User: How can a nanobody grip a patch of B-like cyclin where charged side chains mingle with polar loops and greasy helical surfaces?

Target: MIYTTIDTFYLTDQQLTNSPSRKDGIDEATETTLRIYGCDLIQESGILLRLPQAVIATAQVLFHRFYCKKSFAQFNVKKVAASCVWLASKLEENPRKARQVLIIFHRMECKRENLPMEYLDFYSKV

Starting nanobody: QVQLVESGGGLVQPGGSLRLSCAASGFTDNDFDMGWFRQDPGKEREFVAALGSLSGRTAYADSVKGRFTISRDNAKNTLYLQMNNPKPEDTAVYYCARLLGFYRPGDLIKVIYWGQGTQVTVSS

Predicted complex (target, then binder):
Amino acid sequence: MIYTTIDTFYLTDQQLTNSPSRKDGIDEATETTLRIYGCDLIQESGILLRLPQAVIATAQVLFHRFYCKKSFAQFNVKKVAASCVWLASKLEENPRKARQVLIIFHRMECKRENLPMEYLDFYSKV
Amino acid sequence: QVQLVESGGGLVQPGGSLRLSCAASGFTDNDFDMGWFRQDPGKEREFVAALGSLSGRTAYADSVKGRFTISRDNAKNTLYLQMNNPKPEDTAVYYCARLLGFYRPGDLIKVIYWGQGTQVTVSS
Repeated sequence: MIYTTIDTFYLTDQQLTNSPSRKDGIDEATETTLRIYGCDLIQESGILLRLPQAVIATAQVLFHRFYCKKSFAQFNVKKVAASCVWLASKLEENPRKARQVLIIFHRMECKRENLPMEYLDFYSKV
Repeated sequence: QVQLVESGGGLVQPGGSLRLSCAASGFTDNDFDMGWFRQDPGKEREFVAALGSLSGRTAYADSVKGRFTISRDNAKNTLYLQMNNPKPEDTAVYYCARLLGFYRPGDLIKVIYWGQGTQVTVSS
């Protein structure tokens, strides 16, 4: 009974340590940052697409499950996030067209690209 | 496994040109945000240029704008930096990098993976 909790914790640690991303040289901190980033993209795009929270949550679960089996070095986090939003919308019977999802992701990227170059230079120099 | 390998560095005269290459291998998908950074001895790495994965938009440091051009060849999995009219202050080790992206206001540019670096020296 007691070691069941320890076994669960140990398996979780092994799962994280043995991830495909870690095998490709992506450290734990970077993987965590990428997971947060992808979930934030799903949240923002879901709000812009007027998707219910249940759909957004499903997309985030699909996103995490995908990167348990695939590497962030091999699969673009922005493209996977978009695919998860689209798929979750179909699975929850609240569909959006793939074009609508892609347009929203492009608009989100273009908004960031309007930032001044001084802003980018500042972070590069730190 | 996965690798980013820079090449094309060397000695160049001021006002000349040089093209740096970054060959990516072991990656399934080339459609990532990519960038070039540079580093003087004893200093922090400095942003030079970036290329966005979804839009293909470019960004440049003010110090190189109008002189350097970032581009890519998806068929060869290769990122380029064309360095026109280089100046002595462009002397540095140049690094190719895969980037997290620059989607949101306030986000830091995060490098996911660094290359090994290639030396560029602009002689007087």

Expert: It has to cover nonpolar surface while finding partners for the polar groups it buries. Every structure and outcome here comes from prediction, with no measured affinity behind it. Numbering is sequential along each chain, not by an antibody scheme.

User: What's the likely effect of L54F in CDR2?

Expert: Likely no real change in binding, so leucine stays. Binder Leu54 rests against target Lys78 and Glu109. Phenylalanine also reaches the target's Lys79, Leu102 and Phe105, but the wider contact brings no evident benefit.

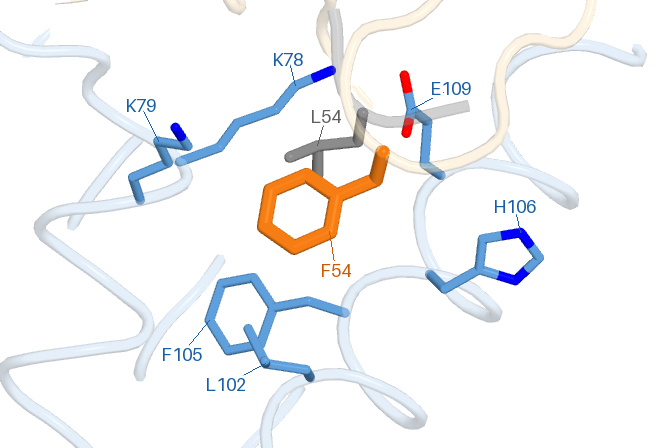
L54F near target Lys78, Phe105 and Glu109, with the old side chain gray, the new one orange and target residues blue. Only one of the repeated predictions is pictured each time, with dashes for its possible hydrogen bonds; the text follows the consensus of the predictions, so the two can differ.

User: Would the binder bind better or worse after F27H in CDR1?

Expert: Far better, by prediction, and this becomes the working design. Binder Phe27 leans on target Ala73, whereas His27 makes a backbone hydrogen bond with target Gln74. The pose shifts, adding hydrogen bonds from binder Val2, Thr28 and Asp29 to target Asp24, Ala73 and Asn76, respectively. The smaller, polar ring may let CDR1 settle against this target loop.

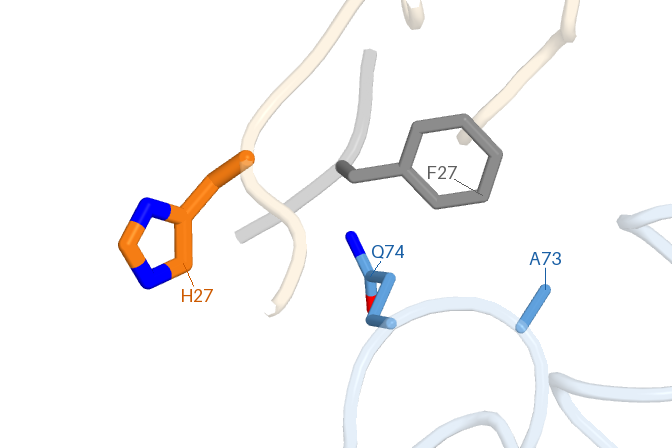
F27H beside target Ala73 and Gln74.

User: Would L54F, now alongside His27, leave the binder binding any differently from the working design?

Expert: Yes, much more weakly in the model, so it is dropped. Here binder Leu54 touches target Glu109, Leu115, Tyr119 and Phe122. Phenylalanine instead meets the target patch around Lys78 and Phe105, and the pose shifts, breaking the backbone hydrogen bonds of binder Val2 and His27. The ring seems to favor a placement that is harmless with Phe27 but conflicts with the newer pose.

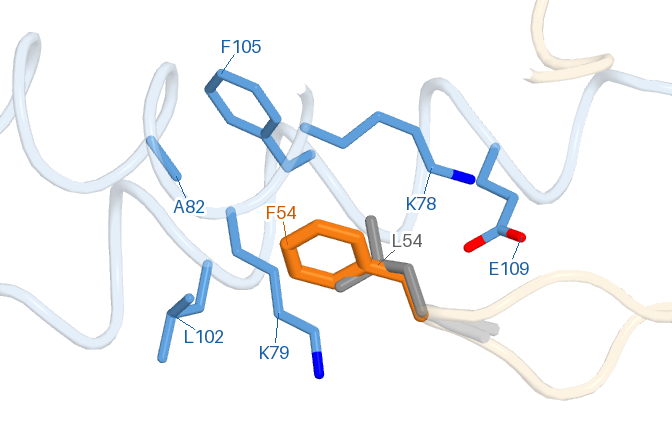
L54F near target Lys78, Leu102 and Phe105, with the old binder laid onto the new pose.

User: Is binding worse or better with R104F in CDR3?

Expert: Worse, as predicted here, so arginine stays. Binder Arg104 only grazes target Asn114, while phenylalanine lies against target Arg112. The binder shifts and loses the Val2 and His27 hydrogen bonds, which probably outweighs the new contact.

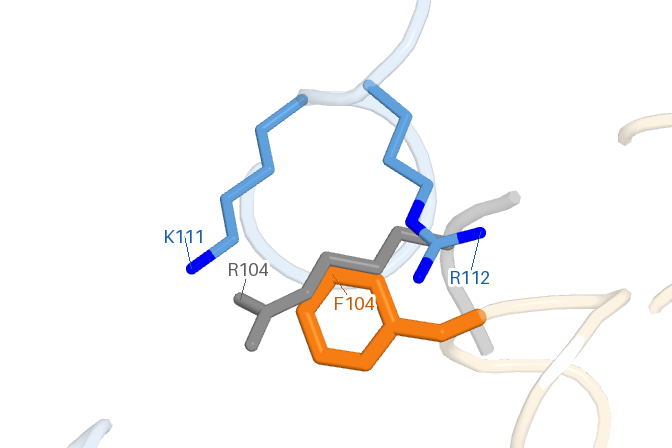
R104F near target Lys111 and Arg112, with the old binder laid onto the new pose.

User: Is the Y103R variant a stronger binder than the working design?

Expert: Yes, it is predicted to be stronger, and the mutation is carried forward. In CDR3, Tyr103 contacts target Arg112, whereas Arg103 lies against target Glu113. A positive side chain plausibly suits that acidic neighbor. Binder Leu100 also gains a backbone hydrogen bond with target Lys78, though binder Ile112 leaves target Ile26.

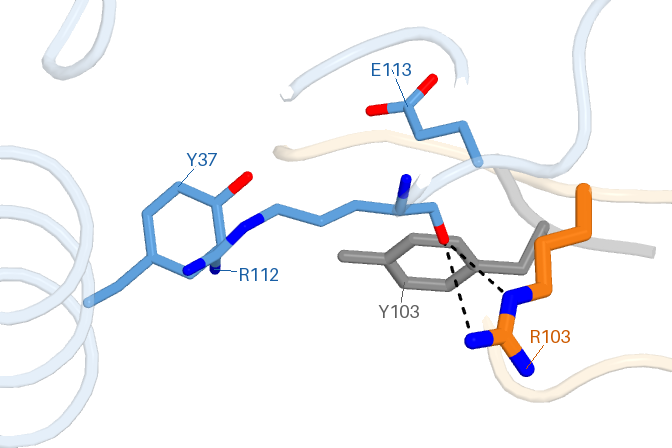
Y103R with target Tyr37, Arg112 and Glu113.

User: What's the likely effect of R57F in CDR2?

Expert: Likely a loss in binding, so it is not kept. Binder Arg57 touches target Leu115, and phenylalanine adds target Glu113. The pose shifts, giving binder Asp33 a salt bridge to target Lys78 but removing the hydrogen bonds of binder Val2 and His27, apparently a poor trade.

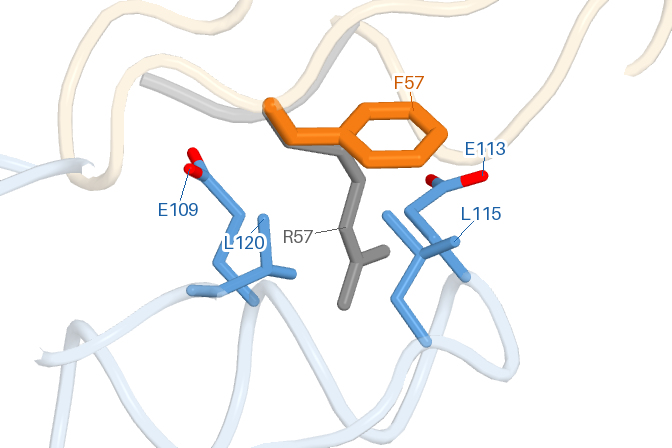
R57F near target Glu113 and Leu115, with the old binder laid onto the new pose.

User: Would the binder bind better or worse after D31P in CDR1?

Expert: Far worse, the prediction says, so aspartate stays. Binder Asp31 hydrogen-bonds to target Asn76 and forms a salt bridge with target Lys79. Proline retains only a backbone hydrogen bond to Asn76, and the binder adopts a different pose. Both the lost charge and the constrained backbone could contribute.

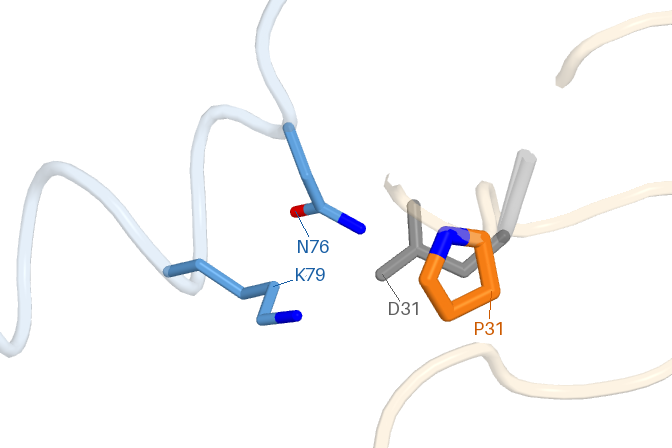
D31P beside target Asn76 and Lys79.

User: Would K110G in CDR3 change how the working design binds?

Expert: Yes, it is expected to bind more strongly, and glycine joins the working design. Binder Lys110 rests on target Thr30 and Thr33, while glycine has no lasting contact. Elsewhere, binder Arg57 gains a salt bridge to target Glu113, binder Ile109 meets target Tyr37, and binder Gln1 hydrogen-bonds to the backbone of target Lys23. Less bulk or more flexibility may let these other residues fit.

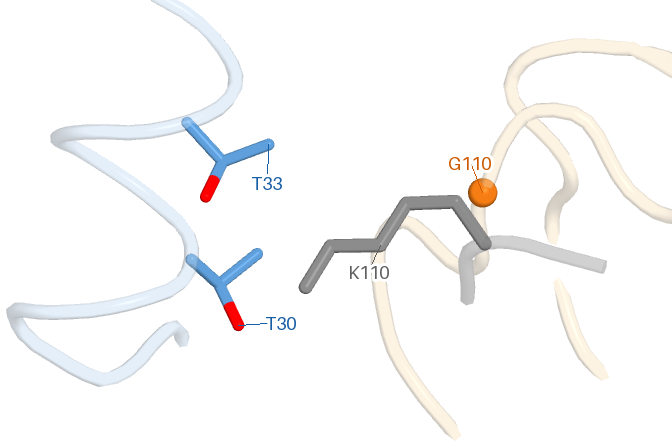
K110G near target Thr30 and Thr33.

User: Is binding worse or better with L100P in CDR3?

Expert: Predicted binding is far worse, so leucine stays. Binder Leu100 nestles against target Leu34 and Tyr37 and makes a backbone hydrogen bond with target Lys78. Proline merely brushes the target's Asn76 and Lys78, and CDR1 contacts rearrange. Its short ring and missing backbone NH probably leave it unable to do leucine's work.

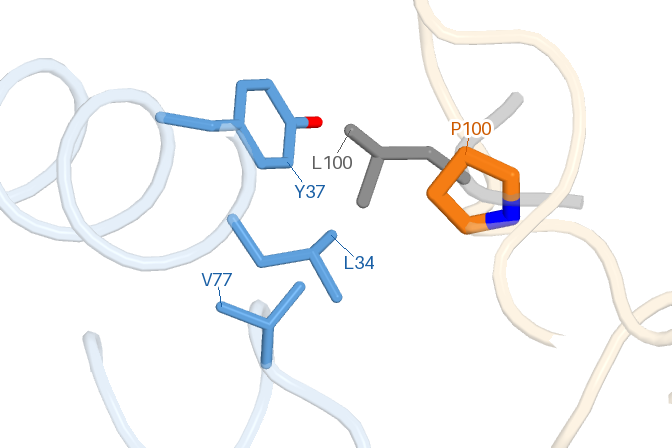
L100P with target Leu34, Tyr37 and Val77.

User: Is the F32D variant a stronger binder than the working design?

Expert: No, it is modelled as much weaker and is discarded. In CDR1, Phe32 lies across target Gln74 and Asn76. Aspartate hydrogen-bonds to Asn76, but the pose shifts and binder Val2 and Thr28 lose their hydrogen bonds. Even against a polar loop, the ring's shape seems to matter.

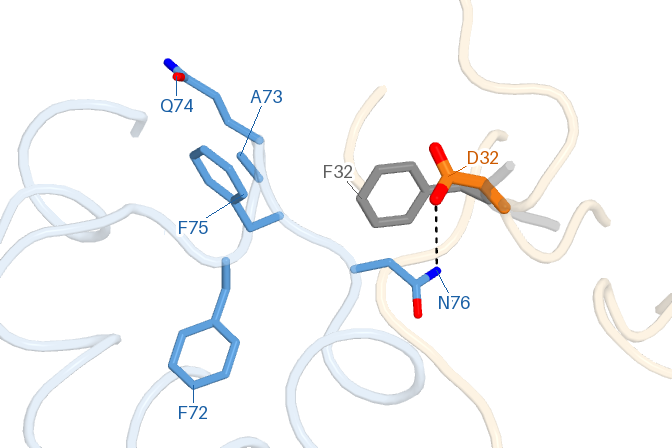
F32D beside the target loop from Phe72 to Asn76.

User: What's the likely effect of L100M?

Expert: Likely a large loss in binding, so Leu100 remains. Methionine keeps target Leu34 and reaches target Thr33, but gives up leucine's contacts with target Tyr37 and Lys78. The pose shifts, and binder Asp29 loses its salt bridge to target Lys79. Together with proline, this suggests that the site needs leucine's branched shape as well as its hydrophobicity.

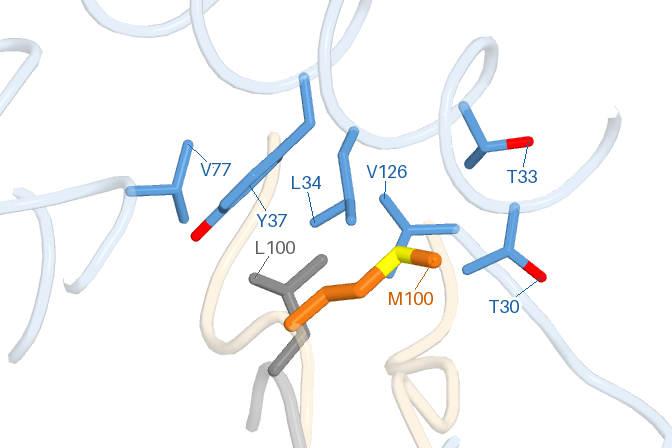
L100M near target Thr33, Leu34 and Tyr37.

User: Would the binder bind better or worse after I109Y in CDR3?

Expert: Worse, going by the prediction, so isoleucine stays. Binder Ile109 sits against target Tyr37 and Glu113, while tyrosine finds no stable partner. The larger ring may not fit that space.

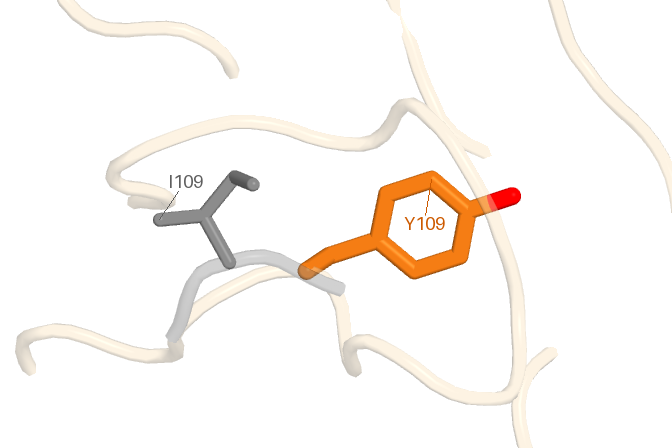
I109Y, with the old binder laid onto the new pose and no target residue close enough to draw.

User: Would T28H in CDR1 make any difference to binding?

Expert: Yes, predicted binding weakens, so threonine is retained. Binder Thr28 hydrogen-bonds to the backbone of target Ala73. Histidine holds no steady contact, and the binder sits in a different pose. Threonine's short hydroxyl side chain probably has a geometry that the ring cannot match.

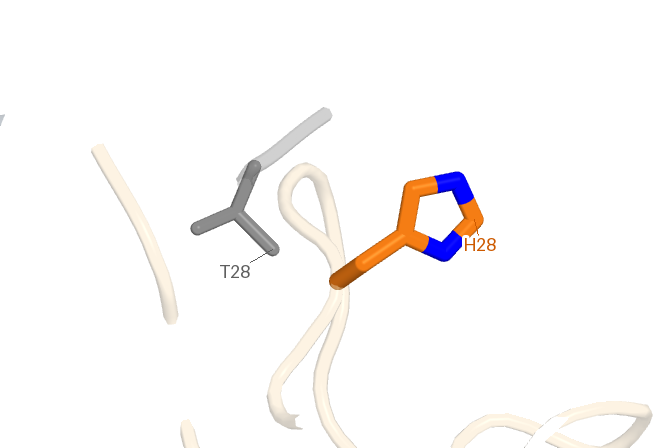
T28H, with the old binder laid onto the new pose and no target residue near enough to show.

User: Is binding worse or better with L54V?

Expert: Neither; it is predicted to be about unchanged, and leucine stays. Binder Leu54 now touches target Tyr123. The shorter valine loses that contact, which suggests it contributes little.

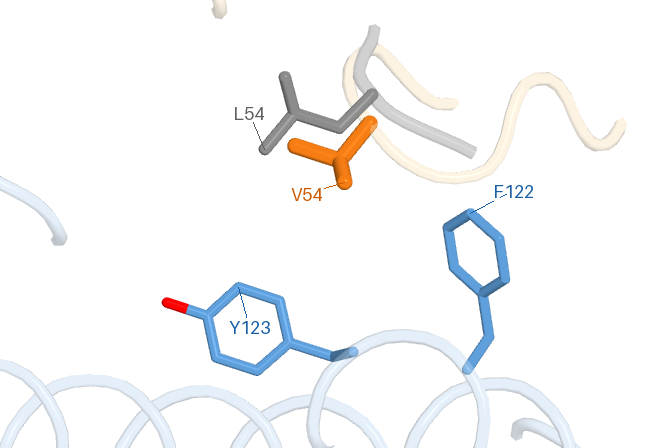
L54V near target Phe122 and Tyr123.

User: Is the D33N variant a stronger binder than the working design?

Expert: No, it is computed to be roughly equivalent and is not adopted. In CDR1, Asp33 lies near the like charges of target Glu109 and Glu113. Neutral asparagine just skims target Lys78 and Glu113, while binder Arg57 trades its salt bridge with Glu113 for a hydrogen bond to that residue's backbone. That trade may cancel any relief from repulsion.

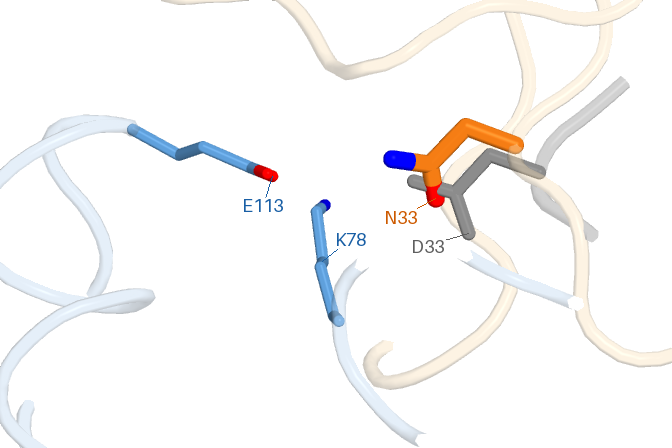
D33N with target Lys78 and Glu113.

User: What's the likely effect of L54P?

Expert: Likely no real change, so the working design stands. Proline gives up leucine's contact with target Tyr123. Binder Tyr113 picks up target Ile26, and binder Gln1 loses its hydrogen bond. As with valine, a compact residue seems tolerated here.

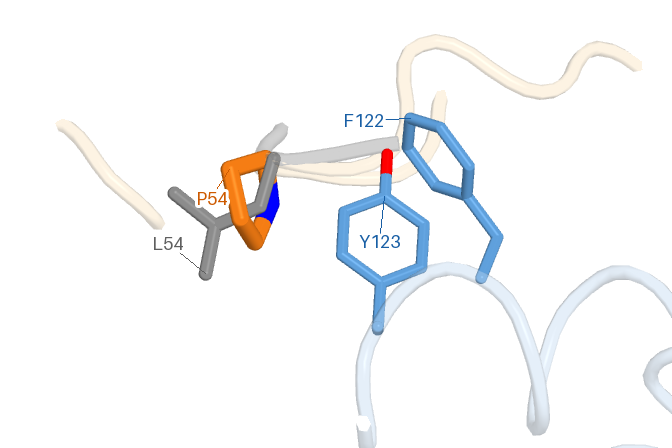
L54P near target Phe122 and Tyr123.

User: Which design comes out best overall?

Expert: F27H+Y103R+K110G, which has a confidently modelled interface and is predicted to bind far better than the starting nanobody.

Final sequence: QVQLVESGGGLVQPGGSLRLSCAASGHTDNDFDMGWFRQDPGKEREFVAALGSLSGRTAYADSVKGRFTISRDNAKNTLYLQMNNPKPEDTAVYYCARLLGFRRPGDLIGVIYWGQGTQVTVSS

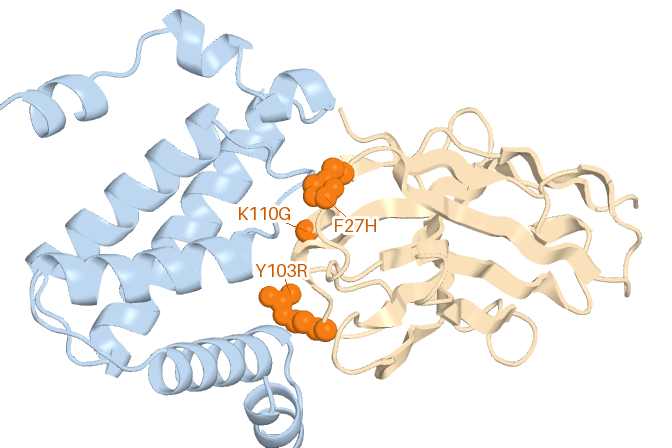
The whole final complex, with the target pale blue, the binder pale orange and the F27H+Y103R+K110G changes as orange spheres.

User: What does this target want from a binder?

Expert: The predictions favor a CDR1 fitted closely to the target's Ala73 to Asn76 loop. That means a small hydrogen-bonding threonine at binder position 28, aspartates at 29 and 31 to pair with target Lys79, and an aromatic ring at 32. Histidine is preferred to phenylalanine at 27, perhaps indirectly, since it is not among the final direct contacts.

They also favor branched hydrophobic residues in CDR3, with Leu100 against target Leu34 and Tyr37, and Ile109 against that same tyrosine. Arginines at binder positions 57 and 103 suit the area around target Glu113, and glycine does better than lysine at binder position 110.

Binder position 54 tolerates smaller residues, and 33 tolerates asparagine. The predictions argue against proline at 31 or 100, methionine at 100, histidine at 28, aspartate at 32 and, once His27 is present, large aromatic rings at 54, 57, 104 or 109. A new local contact seems worth little if it pulls the binder's N-terminus and CDR1 out of their hydrogen bonds.